The target was futalosine hydrolase from Thermodesulfobacteriota, an enzyme of an alternative pathway to menaquinone.

Target sequence: MFLVVCATEFELQSLLDYSVCKADEWMSLVTGVGMVETAFNLTRFLEREKSKGENGIHAVLNLGVAGAYLADGEKQADLLQICFAEKEFFGDMGICYPDRMEPLAEDLLHRFQYVLDSDLLNRAESLLEENGLQVRRGNFVTVCGVSATAGRGAMLRQRYDALCENMEGAAVARICEEYMLPLLEMRAVSNYVEDRDLTRWKLKEACDQAGKAAAMLLKGLKNE

The starting design was a 64-residue minibinder: GRQSDNAGSPRAARGRAQYHFAKAVERKLQAKIDKVLDSELKKALEEALDNFINALWMLFMGLI

Co-folded model of the target and the binder:
């Protein structure tokens, strides 16, 4: 069965509003926002499940919202669009200058990028498209500090050839790799990564779209 | 879905309460708006409600 991982209770409750599945069909965990809370709470949860001798978890769905990067001032995804991560990068774990980011030496990091499960992604994309959704896939960037300027957004987009920004995804990917769990990451676009203006964010609607899409996936992918 | 053992924590309970509060406010106000006969006023009230609920989500999720 799937383990659904969310940063916030709001993201999980949005899924529950659309879910008619019984409690035994999938599990959920709310980790908290950011890579530290996510890594700690996900690792602790998986260790506890392992100590119970249960091998019921076969895949992870990381579910939430994201900021979409602009590519040379042009949209790569629409607000509320469902986006899947092909790769995850630790985007600001490096040497930070005012106008650029440089990586740490490779021997200092375990890894700064993760390739997510392509078979899960292909099946999830097909399922949602068959249900009339237009979805995107691309590189996701995980940040400790949310980008508040167009300049930082452009820098990160260019550096990673990135579609979306979030605060948890690379941490989930790191932990799922350790436990040999296939990972699917799906996020709805709540905002563009630009000079911060919260009046332009569609947070509630993005959570709703992510929850709706996740309910479709959990129903349609249970037969793996 | 089955939630993890930390679902009973004070933080998780607060998040659920805040979510349900926001949903209840939205439903109650939308029900009153549904009774408005003037279509232009109804659209304006629905936009205002959406903006307010979005701001409330941002507040509860820690963005403001």
């Amino acid at each position: 069965m799937f383990l659904v991982v969310c940063a916030t209770e709001f993201e999980l409750q949005s899924l529950l509003d659309y879910s008619v599945c019984k409690a035994d069909e999938w599990m959920s965990l709310v980790t908290g926002v950011g890579m530290v809370e996510t890594a700690f709470n996900l690792t602790r949860f998986l260790e506890r499940e392992k100590s119970k001798g249960e091998n019921g978890i076969h895949a992870v769905l990381n579910l939430g919202v994201a900021g979409a990067y602009l590519a040379d001032g042009e949209k790569q995804a629409d607000l509320l669009q469902i986006c899947f991560a092909e790769k995850e990068f630790f985007g600001d774990m490096g040497i930070c200058y005012p106008d650029r980011m440089e990586p740490l030496a490779e021997d200092l990091l375990h890894r700064f990028q993760y390739v997510l499960d392509s078979d899960l992604l292909n099946r999830a994309e097909s399922l949602l498209e068959e249900n009339g959704l237009q979805v995107r896939r691309g590189n996701f960037v995980t940040v400790c500090g949310v980008s508040a300027t167009a300049g930082r957004g452009a820098m990160l987009r260019q550096r990673y050839d990135a579609l979306c920004e979030n605060m948890e995804g690379a941490a989930v990917a790191r932990i799922c790799e350790e436990y040999m769990l296939p990972l699917l990451e799906m996020r709805a676009v709540s905002n563009y990564v630009e000079d911060r203006d919260l009046t332009r964010w569609k947070l509630k609607e993005a959570c709703d779209q992510a929850g709706k899409a996740a309910a479709m996936l959990l129903k349609g992918l249970k037969n793996e | 879905g089955r939630q993890s053992d930390n679902a009973g924590s004070p933080r998780a309970a607060r998040g659920r309460a805040q979510y349900h509060f926001a949903k209840a406010v939205e439903r109650k106000l939308q029900a009153k708006i549904d009774k408005v006969l003037d279509s232009e006023l109804k659209k304006a009230l629905e936009e205002a409600l959406d903006n307010f609920i979005n701001a409330l989500w941002m507040l509860f999720m820690g963005l403001i």

The site had three parts: a target strand at Met27 to Val30, a helix bearing Glu9, Phe10, Gln13 and Asp17, and the stretch from Leu198 to Asp208. The binder laid its N-terminal loop along the strand and covered the rest with two helices.

None of these binders was made or assayed, so every structure and binding effect here is a prediction. Each candidate added mutations to the best binder so far, called the working design, and was compared with it.

## Candidate 1

R16N, K23R and N54P together had a strongly negative predicted effect. The complex could not be modelled reliably. Binder Asn54 had hydrogen-bonded to target Glu205 and the backbone of Leu203 and Lys204. Proline cannot donate such bonds and disrupts helices, making it a plausible cause, though the other mutations may have contributed.

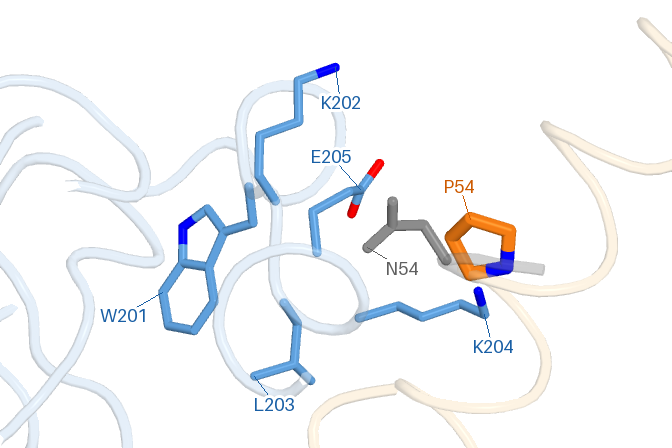
N54P near target Leu203, Lys204 and Glu205, with the old side chain in gray, the new in orange and target residues in blue. Dashes in these pictures mark polar contacts in a single prediction; the description keeps to bonds found in a majority of the models.

## Candidate 2

For G1M, W57F and M58L, the predicted effect was about neutral. Binder Met1 reached target Leu16 and Trp26, Phe57 kept tryptophan's contacts and added Leu203, and Leu58 traded Trp201 for Leu203. Gains and losses may have cancelled, and the working design stayed.

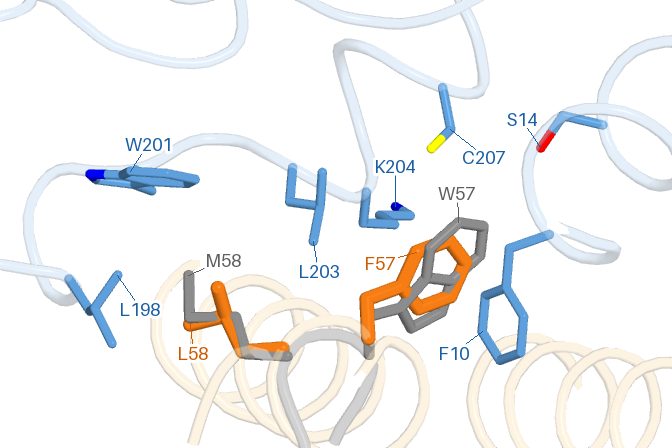
W57F and M58L among target Phe10, Leu198, Trp201 and Leu203.

## Candidate 3

G1V, S4M and W57H were predicted to destabilize the complex. Binder Val1 packed against target Leu16 and Trp26, but Met4 lacked serine's backbone hydrogen bond to target Ser28. The smaller, more polar His57 lost target Cys207. Either loss could have outweighed the new packing.

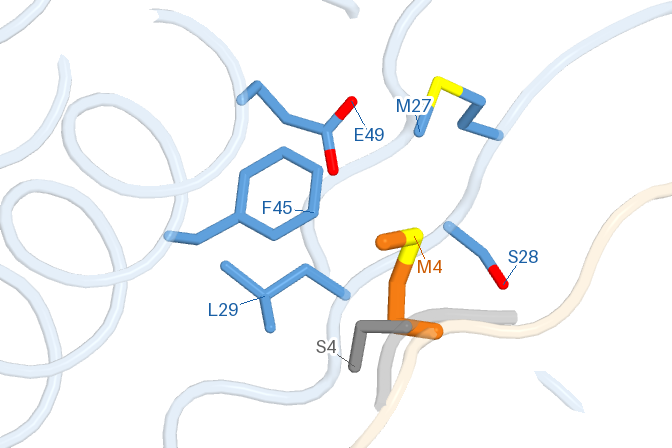
S4M beside target Met27, Ser28, Leu29 and Phe45.

## Candidate 4

The predicted effect of N6D, R16N and H20S was negative. No dependable binding geometry emerged. Binder Asn6 had hydrogen-bonded to the backbone of target Val30, and aspartate lacks its amide donor. Shortening binder Arg16 may also have cost packing against target Glu9 and Gln13.

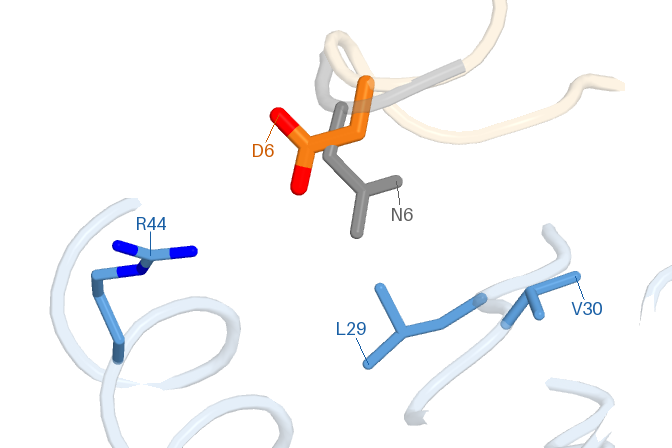
N6D near target Leu29 and Val30.

## Candidate 5

R2V left predicted stability essentially unchanged and was not kept. Binder Val2 lost a backbone hydrogen bond to target Ala23 but retained those to Trp26 and Ser28, along with packing on Met27. This position seemed to work mainly through its backbone.

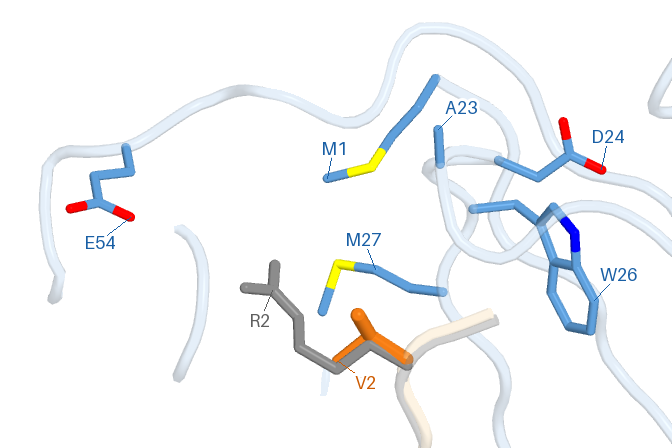
R2V beside target Ala23, Trp26 and Met27.

## Candidate 6

G1Y, G15A and W57Y were predicted to stabilize the complex, and this candidate became the working design. Where glycines had made only glancing contact, binder Tyr1 packed against target Leu16 and Trp26, and Ala15 against target Glu9. Alanine also favors a helix more than glycine does. Binder Tyr57 added target Leu203 to Phe10, Lys204 and Cys207, while binder Lys23 switched its salt bridge from target Asp17 to Asp208. No single mutation could be credited.

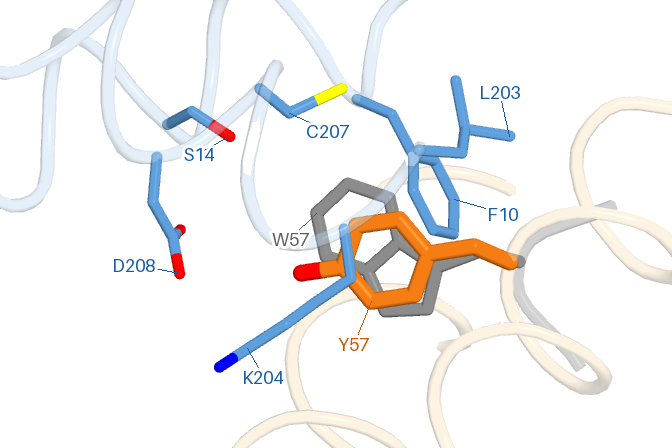
W57Y among target Phe10, Leu203, Lys204 and Cys207.

## Candidate 7

On its own, R16Y had a negative predicted effect. Binder Arg16 had packed against target Glu9 and Gln13 and formed a salt bridge with Glu9. Tyrosine kept only the Gln13 contact, suggesting that a long, positive side chain suited this acidic spot.

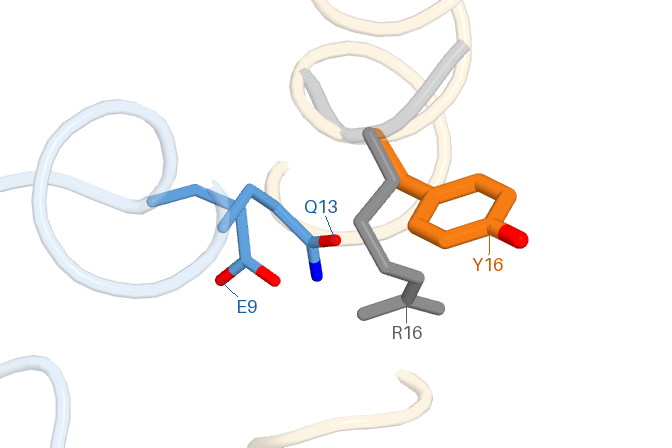
R16Y near target Glu9 and Gln13.

## Candidate 8

A12L, Y19M and F60I were predicted to destabilize the complex severely. The binder's placement became uncertain, so only the old contacts offered clues. Binder Tyr19 had lain along the target helix and hydrogen-bonded to Asp17, and both it and binder Phe60 had packed on target Phe10. Removing these rings probably hurt, although a bulkier residue 12 might also have interfered.

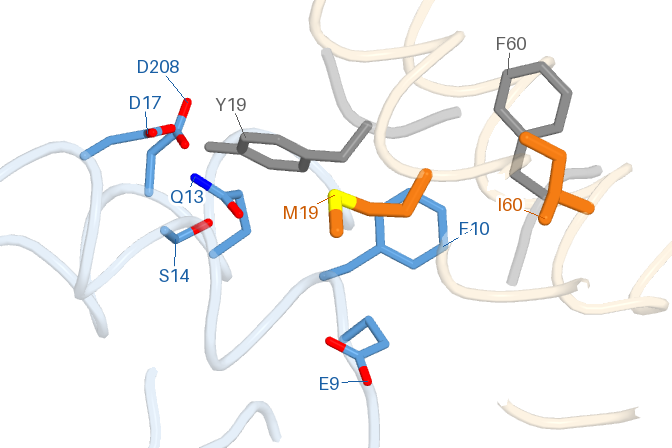
Y19M and F60I around target Phe10, Gln13, Ser14 and Asp17.

## Candidate 9

With Y1I, R2Y and R16N, the predicted effect was negative. Binder Tyr2 took over the packing on target Leu16 and Trp26 from position 1, but positions 2 and 4 lost their backbone hydrogen bonds to target Ser28, as if the loop had slipped. Binder Asn16 hydrogen-bonded to target Gln13 but gave up Glu9.

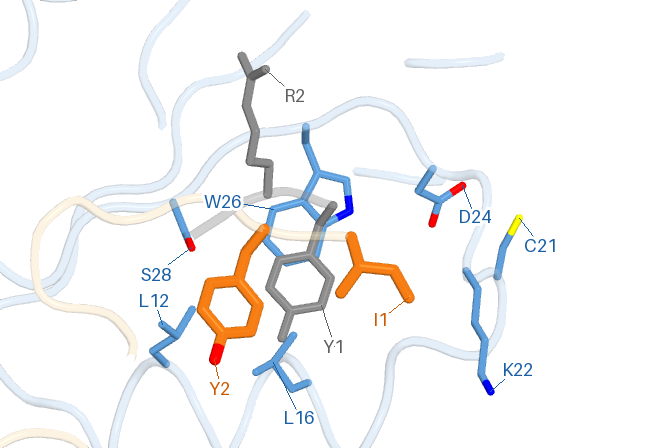
R2Y and Y1I near target Leu16, Asp24, Trp26 and Ser28.

## Candidate 10

Y57F was predicted neither to stabilize nor to destabilize the complex appreciably, and tyrosine stayed. Binder Phe57 touched the same target residues, Phe10, Leu203, Lys204 and Cys207. The ring apparently mattered more than its hydroxyl.

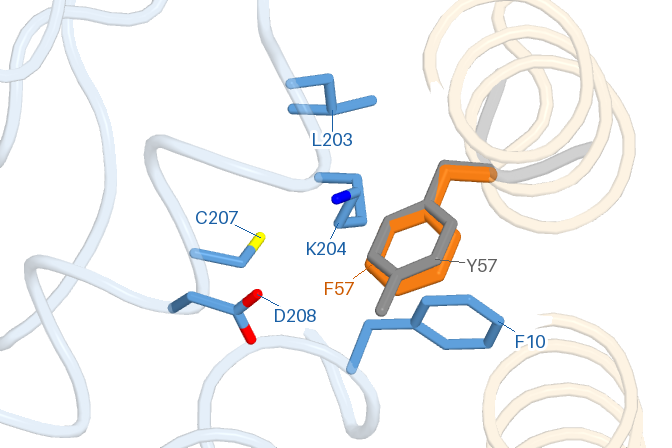
Y57F among target Phe10, Leu203, Lys204 and Cys207.

## Candidate 11

The predicted effect of M58F was positive, and it joined the working design. Binder Met58 had packed against target Leu198 and Trp201; phenylalanine kept both and reached Leu203. A broad, rigid ring probably covered this hydrophobic patch more fully.

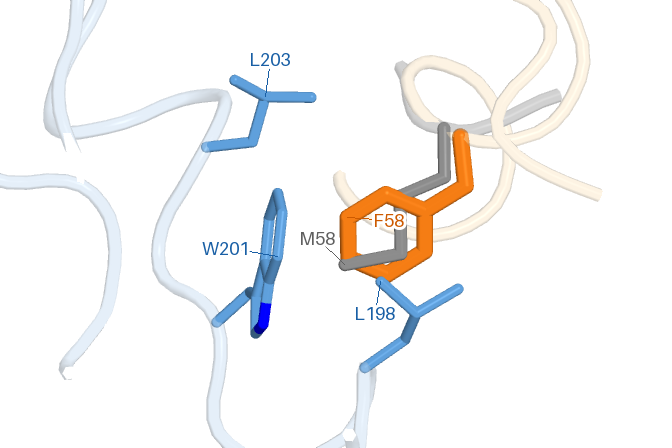
M58F against target Leu198, Trp201 and Leu203.

## Candidate 12

E26K, F58Y and F60L had a large negative predicted effect. Binder Glu26 had formed a salt bridge with target Lys204, so lysine put like charges together, the likeliest problem. Binder Tyr58 kept its packing and added hydrogen bonds to the backbone of target Leu198 and Trp201, while Leu60 still touched target Phe10. Their separate effects remained unknown.

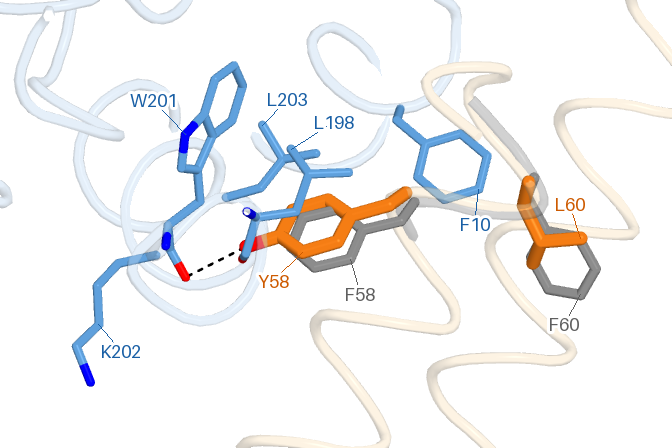
F58Y and F60L near target Phe10, Leu198, Trp201 and Leu203.

## Candidate 13

L41E made little predicted difference and was dropped. Neither side chain at this site on the binder's second helix held a steady contact with the target, which probably explained the tolerance.

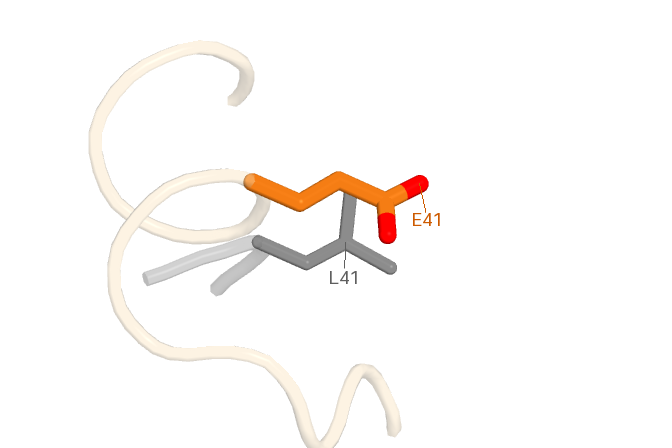
L41E, with no target residue close enough to be drawn.

## Candidate 14

Combining S4Q, E26D and Y57Q was predicted to destabilize the complex greatly. Binder Gln4 kept the backbone bond to target Ser28 but lost Leu29, and Asp26 still paired with target Lys204. Binder Gln57 lost target Cys207, as histidine had. A polar side chain probably suited this largely nonpolar pocket poorly, though its effect was not isolated.

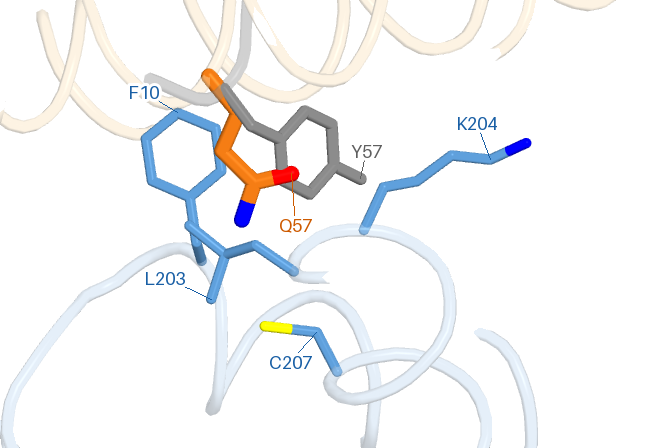
Y57Q among target Phe10, Leu203, Lys204 and Cys207.

## Candidate 15

Y1G, A15G and Y57F gave a negative predicted effect. The glycines surrendered the binder's packing on target Leu16, Trp26 and Glu9, while binder Phe57 kept its contacts. Since Y57F alone had been neutral, the loss probably came from position 1, position 15 or both.

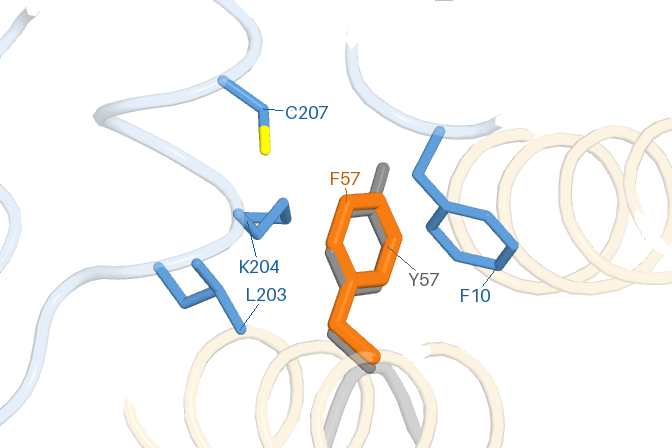
Y57F beside target Phe10, Leu203, Lys204 and Cys207.

## Candidate 16

L37A, D38S and D50S were predicted to stabilize the complex and were carried forward. Binder Asp50 had paired with target Lys204 but sat close to the like-charged Glu205. Serine gave up the salt bridge and hydrogen-bonded to Glu205, plausibly relieving repulsion. Binder loop positions 37 and 38 made no lasting target contact, but an indirect contribution could not be excluded.

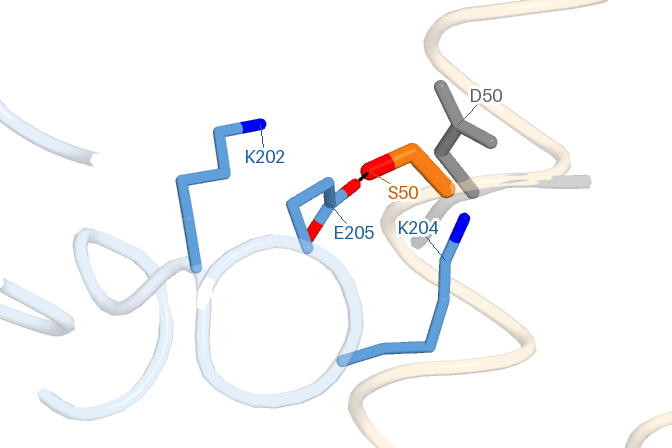
D50S near target Lys202, Lys204 and Glu205.

## The resulting design

Candidate 16 was the best overall, carrying G1Y, G15A, L37A, D38S, D50S, W57Y and M58F. Its interface was modelled with confidence, and its predicted binding was far better than that of the starting design.

Final sequence: YRQSDNAGSPRAARARAQYHFAKAVERKLQAKIDKVASSELKKALEEALSNFINALYFLFMGLI

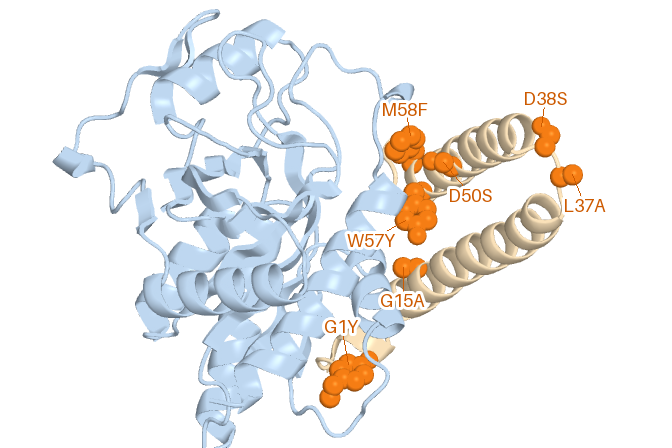
The whole final complex, with the target in pale blue, the binder in pale orange and side chains that differ from the start as orange spheres.

## What the target wanted

The predictions favored a nonpolar center, with tyrosine or phenylalanine at binder position 57 against target Phe10, Leu203 and Cys207, and phenylalanine at 58 over target Leu198, Trp201 and Leu203. Binder Tyr19, Phe60 and Met61 completed the packing around target Phe10.

Around that center, they favored complementary polar groups on the binder: Arg16 for target Glu9, an acid at 26 for target Lys204, Asn54 for the neighboring target backbone and, more tentatively, a neutral serine at 50 beside target Glu205. The better designs also kept binder positions 2 and 4 paired with the target strand, and had Tyr1 and Ala15 in place of glycines.

The clearest thing to avoid was losing binder Arg16. Proline at 54, lysine at 26, histidine or glutamine at 57, and nonaromatic residues at 19 and 60 also appeared only in candidates with weaker predicted binding, though always alongside other mutations.